# Mutating a helical minibinder against an Acidisoma DUF1636 protein

The target, a DUF1636 domain-containing protein from Acidisoma (possibly one domain of it): MANDVTPQTNLHICITCGHPDEPRPGLTLHDLVASLMTEDEPFTLRAVKCLARCGEGCSLAVTAPGKWGYLLSRLTPDLAADILTYARAYAAHETGALLPSRRPESLRHNVVVGRIPAMETAP

The starting 67-residue binder: SSEDLAMDAMRRIIAAPHNAEAVYREVKREGRRRISSPRELKNYEIRISMVKEIVKFEAERRAAAAN

Predicted structure:
Amino acid sequence: MANDVTPQTNLHICITCGHPDEPRPGLTLHDLVASLMTEDEPFTLRAVKCLARCGEGCSLAVTAPGKWGYLLSRLTPDLAADILTYARAYAAHETGALLPSRRPESLRHNVVVGRIPAMETAP
Amino acid sequence: SSEDLAMDAMRRIIAAPHNAEAVYREVKREGRRRISSPRELKNYEIRISMVKEIVKFEAERRAAAAN
């Protein structure tokens, strides 16, 4: 596939530090998603330290140049497979604005925080 | 509306990649003044915090790639 050289889509999973002696659910989610990925994923997995301390579960964002980004929250590590499915669909979508029906059921409504303006501008 | 405030705040952070932290603090203060719903304020703060960190990360990546 001609588009597999450098994925332009990013999946940012917040791994904001938890207590050193306790599981960090954002890091657990990040590692689970990484374990499910294949070599030819249309996105890059990124760790980010958002420091929002929302207390309502894990957070992630999907971004790509020229596309709407989306922030999801209230997630748990057991959603790793659904998140992978979502990131693939987001990467394939021209504008990033996936209709709820195009997302796994777990990621349709209660977890979507909102849109993020396009991050990247071509130099 | 709180959505309009959030969009404006995120665009301001994105437009200032080398000053993202200072802009973030400014828009966080504005949200606390203008958003009365605790749920909407929490969503607002999560969004601007995530955007700030992504913008800083991308700015650092670009600086490293330029060298």

The site combined target strands, carrying His12, Val48, Ala61, Leu71 and Val113 to Ile116, with loops around Cys50 and Pro117. Binder helix 3 lay across the strands, while helix 1 rested near the target's Pro117.

All structures and outcomes here were computed, and none was checked by experiment. Each variant was built on and compared with the best design so far, called the reference.

## Leucine in place of Ile14

The binder's Ile14, in helix 1, touched the target's Pro117 and Met119. Leucine left the predicted hold about as it was. It met the same residues, suggesting that either branching pattern suited this nonpolar patch. Isoleucine stayed.

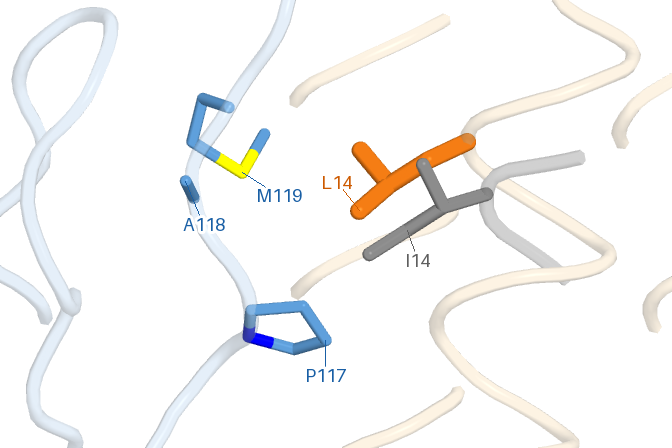
Leucine (orange) in place of Ile14 (gray), with target Pro117, Ala118 and Met119 in blue. The close-ups each come from a single predicted structure, whose polar contacts are dashed; some don't hold up in repeat predictions, and the text doesn't count them.

## Serine in place of Met50

The binder's Met50, in helix 3, lay against target Val48, Cys50, Ser59, Leu60, Ala61 and Leu71. Serine appeared inconsequential for predicted binding. It touched only target Leu51 and Leu71, but hydrogen-bonded to the Leu51 backbone, which may have offset the lost packing. Methionine was kept.

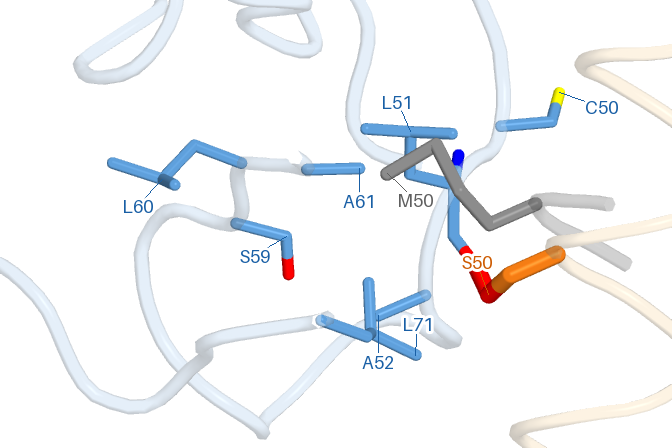
Serine in place of Met50, near target Leu51, Ala61 and Leu71.

## Isoleucine in place of Ser49

The binder's Ser49, in helix 3, hydrogen-bonded to the backbone of target Cys50. With isoleucine, the binder was expected to bind about as tightly. Nonpolar contact with target Cys50 and Ala52 replaced the bond, apparently an even trade, and the reference stood.

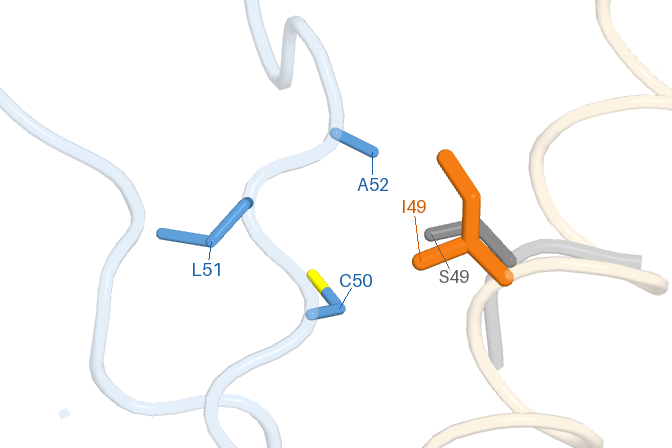
Isoleucine in place of Ser49, beside target Cys50, Leu51 and Ala52.

## Glutamate in place of Ile46

The binder's Ile46, in helix 3, rested on target Cys54 and Leu71. Glutamate tightened the predicted hold, and this variant became the reference.

Glu46 only grazed target Leu71, Ser73 and Val113. However, binder Met7 now reached target Arg115, and binder Asn43 hydrogen-bonded to the target's Val113 backbone, so the benefit may have come from how the neighbours settled.

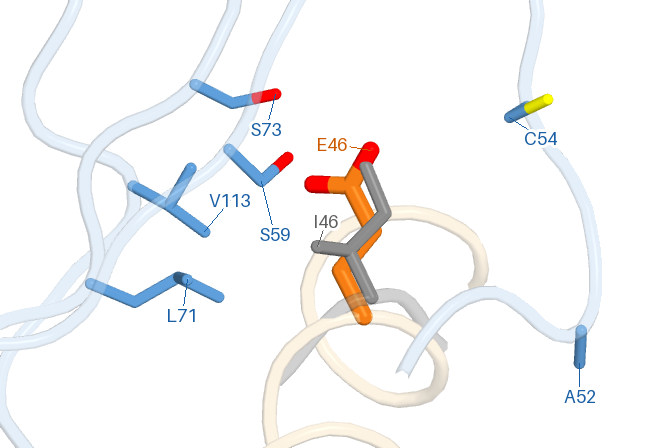
Glutamate in place of Ile46, near target Cys54, Leu71, Ser73 and Val113.

## Tryptophan, tyrosine and leucine in place of Glu46, Ile54 and Arg61

Along binder helix 3, Glu46 made glancing contacts, Ile54 touched target His12 and Met119, and Arg61 sat near the like-charged target Arg46. The combination appeared highly detrimental to predicted binding and was dropped.

The binder shifted position. Trp46 met target Cys50, Ala52, Ser59 and Leu71; Tyr54 met target Thr63 and Met119 and hydrogen-bonded to the Ala64 backbone; Leu61 brushed target Thr6. The aromatic rings may have been too bulky, though no mutation could be blamed individually.

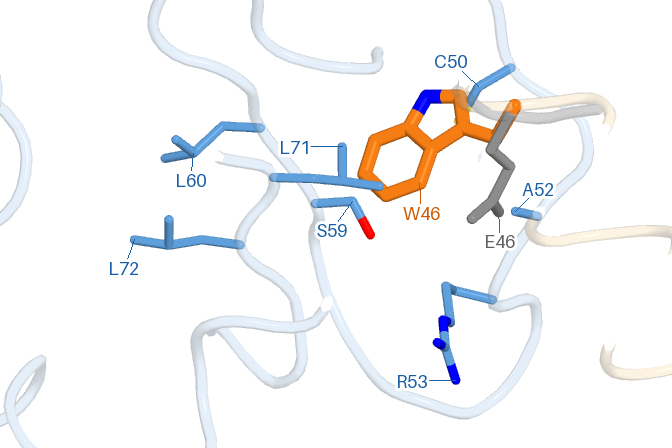
Tryptophan in place of Glu46 near target Cys50, Ala52, Ser59 and Leu71, with the old binder laid onto the new pose.

## Aspartate in place of Glu53

The binder's Glu53, in helix 3, leaned on target Lys49. With aspartate, binding was expected to be about as tight. The shorter acid touched target Cys50 instead, and binder Glu3 gained a salt bridge to target Arg115, but other packing was lost. These changes perhaps cancelled, and glutamate stayed.

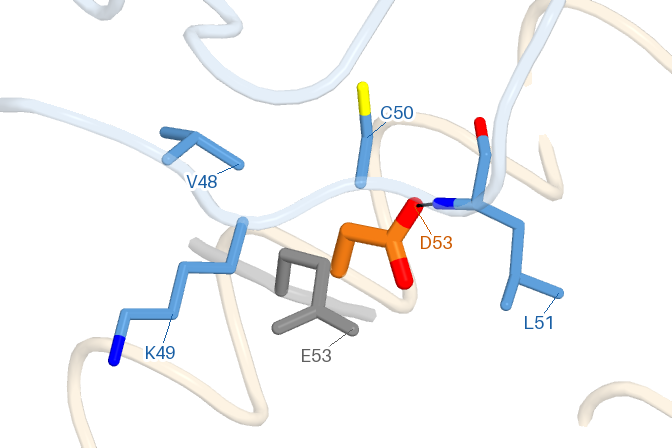
Aspartate in place of Glu53, beside target Lys49 and Cys50.

## Tryptophan in place of Arg47

The binder's Arg47, in helix 3, lay along target Leu71, Val113 and Gly114 and hydrogen-bonded to the Arg115 backbone. Tryptophan loosened the predicted hold and was not kept.

It retained a bond to that backbone, and binder Glu46 gained hydrogen bonds to target Ser59 and Ser73. But the Met7 and Asn43 contacts that had arrived with Glu46 disappeared, suggesting that the rigid ring fitted less well than flexible arginine.

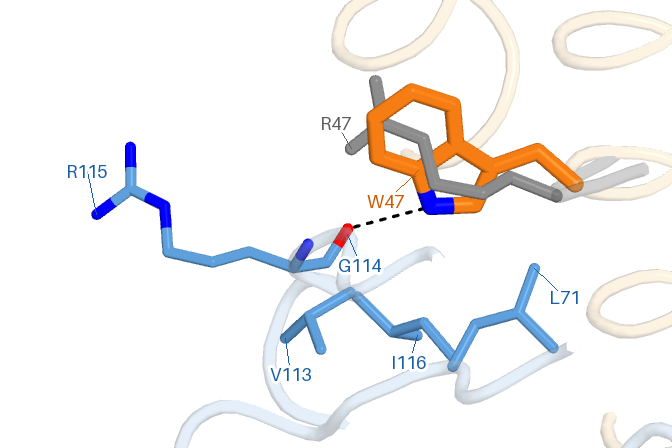
Tryptophan in place of Arg47, against target Leu71, Gly114 and Arg115.

## Lysine in place of Phe57

The binder's Phe57, in helix 3, rested on target Arg46. Lysine appeared beneficial to predicted binding and entered the reference. It merely skimmed target Ala47, so the contacts did not explain the gain; a polar side chain may simply have suited this edge of the interface.

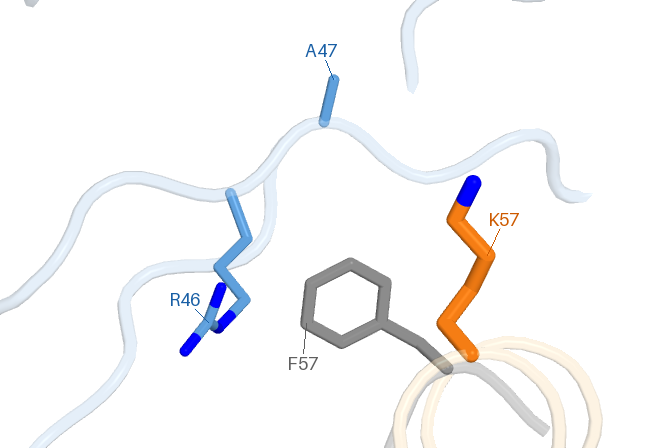
Lysine in place of Phe57, near target Arg46 and Ala47.

## Lysine, valine and glutamine in place of Arg11, Pro17 and Glu53

Binder Arg11, in helix 1, touched target Pro117, and binder Glu53 touched target Lys49. Pro17, in a binder loop, had no consistent partner. With these mutations, the binder was expected to bind far less tightly, and they were discarded.

No reliable complex emerged. Losing the proline's rigidity or the negative charge near target Lys49 could have mattered, but the effects were not separated.

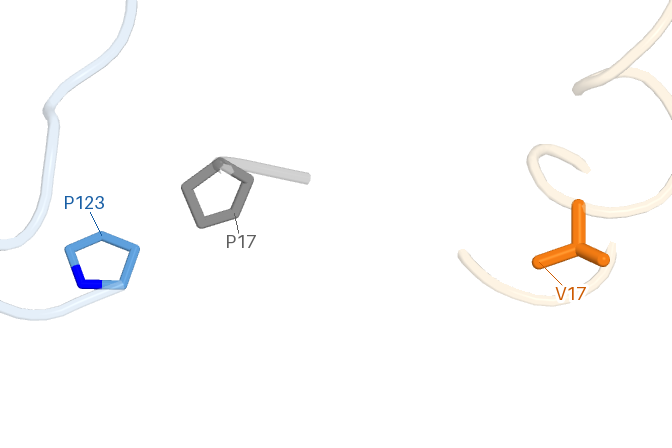
Valine in place of Pro17 with target Pro123, the variant laid onto the earlier design's pose.

## Aspartate in place of Glu53, alongside Lys57

In the reference carrying Lys57, binder Glu53 still touched target Lys49. Aspartate left the predicted hold essentially unchanged. It contacted target Val48 and Lys49 and hydrogen-bonded to the latter's backbone. Either acid seemed adequate, and glutamate remained.

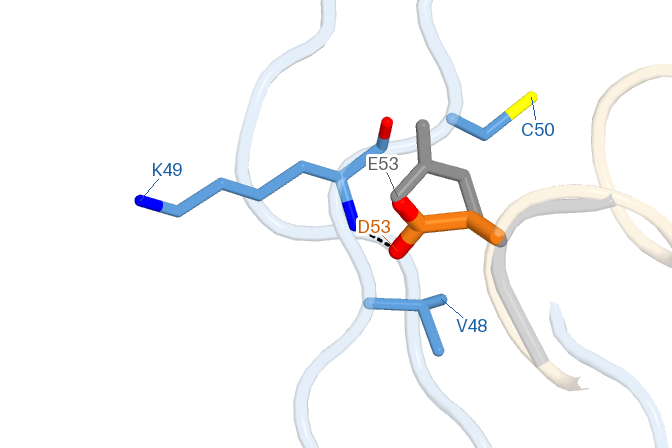
Aspartate in place of Glu53, beside target Val48, Lys49 and Cys50.

## Glutamine in place of Met50

The binder's Met50 sat against target Val48, Ser59, Leu60, Ala61 and Leu71. Glutamine appeared severely detrimental to predicted binding and was rejected.

The binder could not be placed with confidence. Serine had been tolerated in the starting design, so polarity alone was an unlikely cause. The longer glutamine may have pushed its amide into a largely nonpolar patch that serine mostly stopped short of.

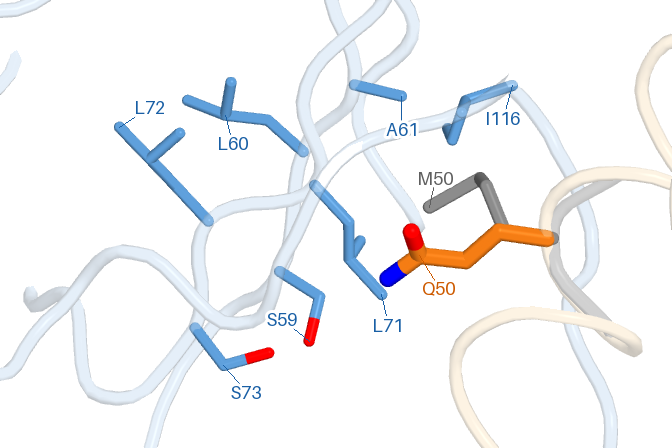
Glutamine in place of Met50 near target Leu60, Ala61 and Leu71, the variant laid onto the earlier design's pose.

## Arginine, glutamine and threonine in place of Met7, Glu53 and Val55

Binder Met7, in helix 1, touched target Trp68, Arg115 and Pro117. In helix 3, Glu53 met target Lys49 and Val55 grazed target Met119. With this set, much weaker binding was expected, and the reference stood.

There was no dependable binding position. Arg7 might have been repelled by target Arg115. Gln53 had also featured in an earlier poor combination, but neither mutation was tested alone.

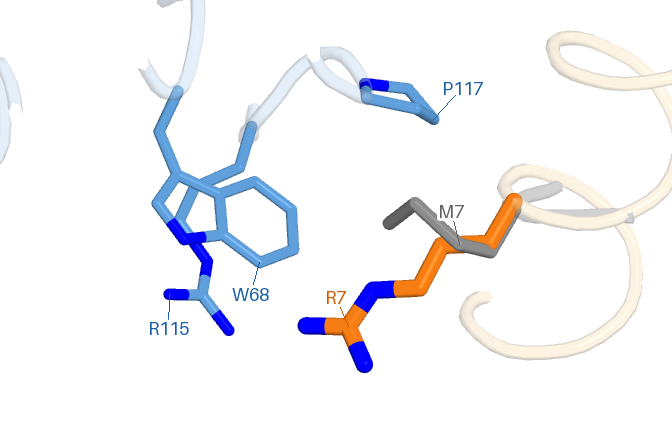
Arginine in place of Met7, with target Trp68, Arg115 and Pro117.

## Glutamine, methionine and leucine in place of Ser49, Val51 and Ile54

In binder helix 3, Ser49 skimmed the target's Cys50 loop, Val51 touched target Ile116, and Ile54 met target His12 and Met119. Together the mutations left the predicted hold far looser, and none was kept.

The modelled complex was too uncertain to read. Reshaping two neighbouring nonpolar side chains may have spoiled a close fit, although Gln49 could also have contributed.

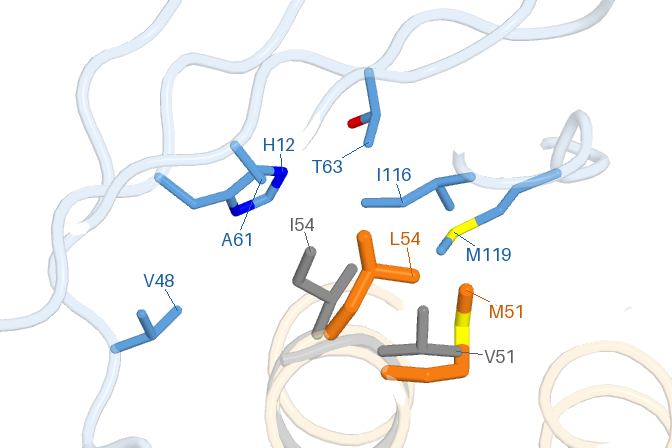
Leucine in place of Ile54 and methionine in place of Val51 near target His12, Ile116 and Met119, the variant laid onto the earlier design's pose.

## Glutamate in place of Arg47

Binder Arg47 lay on target Leu71 and Gly114 and bonded to the Arg115 backbone. Glutamate appeared very damaging to predicted binding, so arginine stayed.

No convincing arrangement was found. Arginine and tryptophan can both donate a side-chain hydrogen bond to a backbone carbonyl, whereas charged glutamate cannot, which may explain why it fared worse than either.

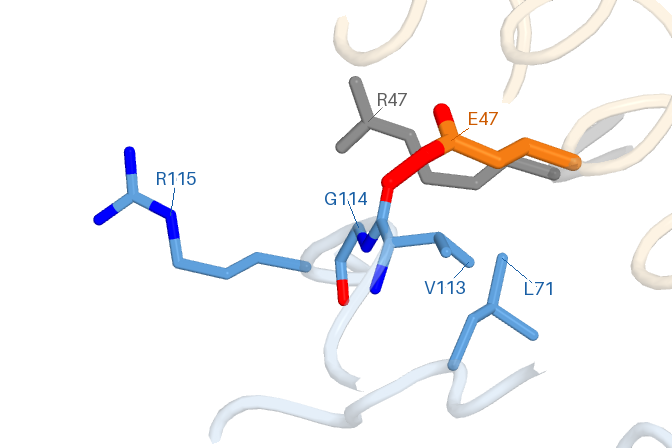
Glutamate in place of Arg47, with target Leu71, Gly114 and Arg115.

## Lysine, methionine and valine in place of Arg11, Glu46 and Ser49

Binder Arg11 touched target Pro117, while binder Glu46 and Ser49 only brushed the surfaces around target Leu71 and Cys50, respectively. With these mutations, the binder was expected to bind more tightly, and all were carried forward.

Lys11 kept the Pro117 contact, Met46 remained loosely engaged, and Val49 settled against target Ala52. That added packing may have helped, but isoleucine at 49 had been neutral earlier, and the credit could not be assigned.

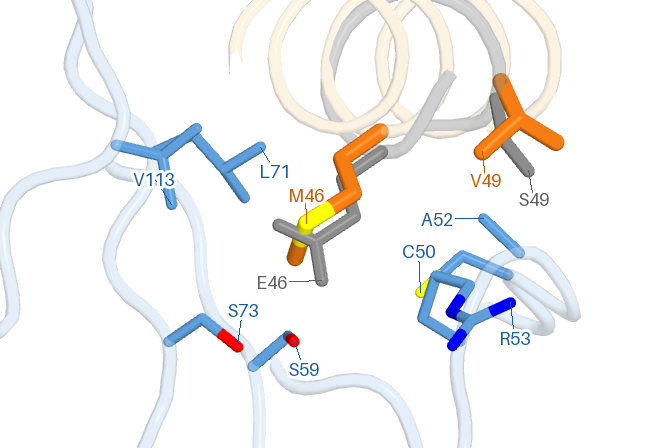
Methionine in place of Glu46 and valine in place of Ser49, near target Ala52, Ser59 and Leu71.

## Valine in place of Glu45

The binder's Glu45, in helix 3, made no lasting contact with the target. Valine loosened the predicted hold drastically and was discarded. No trustworthy complex resulted, which the contacts did not explain. Valine favors helices less than glutamate does, so the binder's own structure may have suffered.

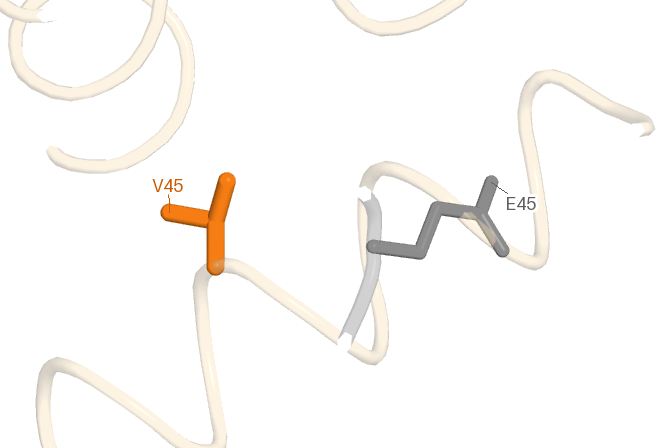
Valine in place of Glu45, the variant laid onto the earlier design's pose, with no target residue close enough to draw.

## Valine in place of Ile54

The binder's Ile54 touched target His12 and Met119. Valine appeared detrimental to predicted binding, and isoleucine stayed.

Val54 kept target His12 and reached Pro123, but both it and binder Val51 lost target Met119. New contacts between the end of helix 3 and the target's tail apparently did not make up for that lost packing.

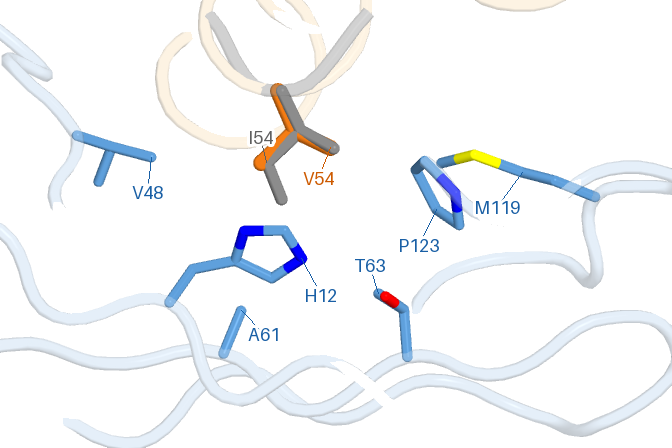
Valine in place of Ile54, near target His12, Met119 and Pro123.

## The best design and what the target wants

The best design carried lysine in place of Arg11, methionine in place of Ile46, valine in place of Ser49 and lysine in place of Phe57. Its interface was confidently modelled, and it was predicted to bind far better than the start.

Its sequence: SSEDLAMDAMKRIIAAPHNAEAVYREVKREGRRRISSPRELKNYEMRIVMVKEIVKKEAERRAAAAN

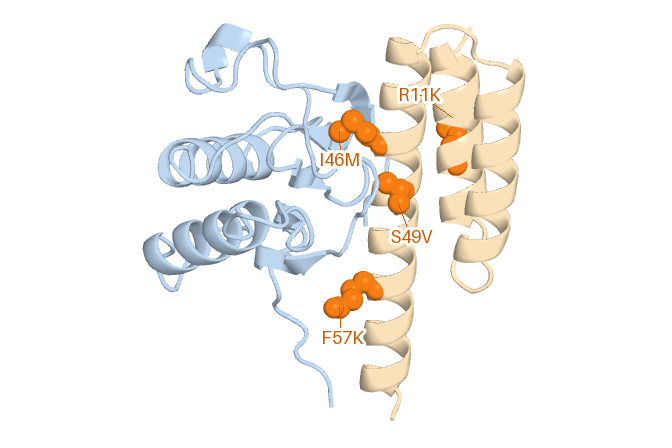
The final complex, with the target pale blue, the binder pale orange and side chains that differ from the start as orange spheres.

The predictions favored a nonpolar core on binder helix 3: Met50 against target Val48, Leu60, Ala61 and Leu71, Val51 against Ile116 and Met119, and isoleucine at 54 spanning His12 and Met119. They also favored arginine at binder position 47, long, flexible and bonded to the target's Arg115 backbone. Binder Met7, Met10, Lys11 and Ile14 covered the target's Pro117 loop and its surroundings, and binder Lys42 and Arg62 formed salt bridges with target Glu56 and Glu120, though most of these were not probed individually.

Elsewhere on the binder, the predictions preferred lysine to phenylalanine at 57 and glutamate to isoleucine at 46, with Met46 and Val49 supported only in combination with Lys11. They accepted either acid at 53. They argued against glutamate or tryptophan at 47, glutamine at 50, and valine at 54 or even at 45, which had no steady contact with the target.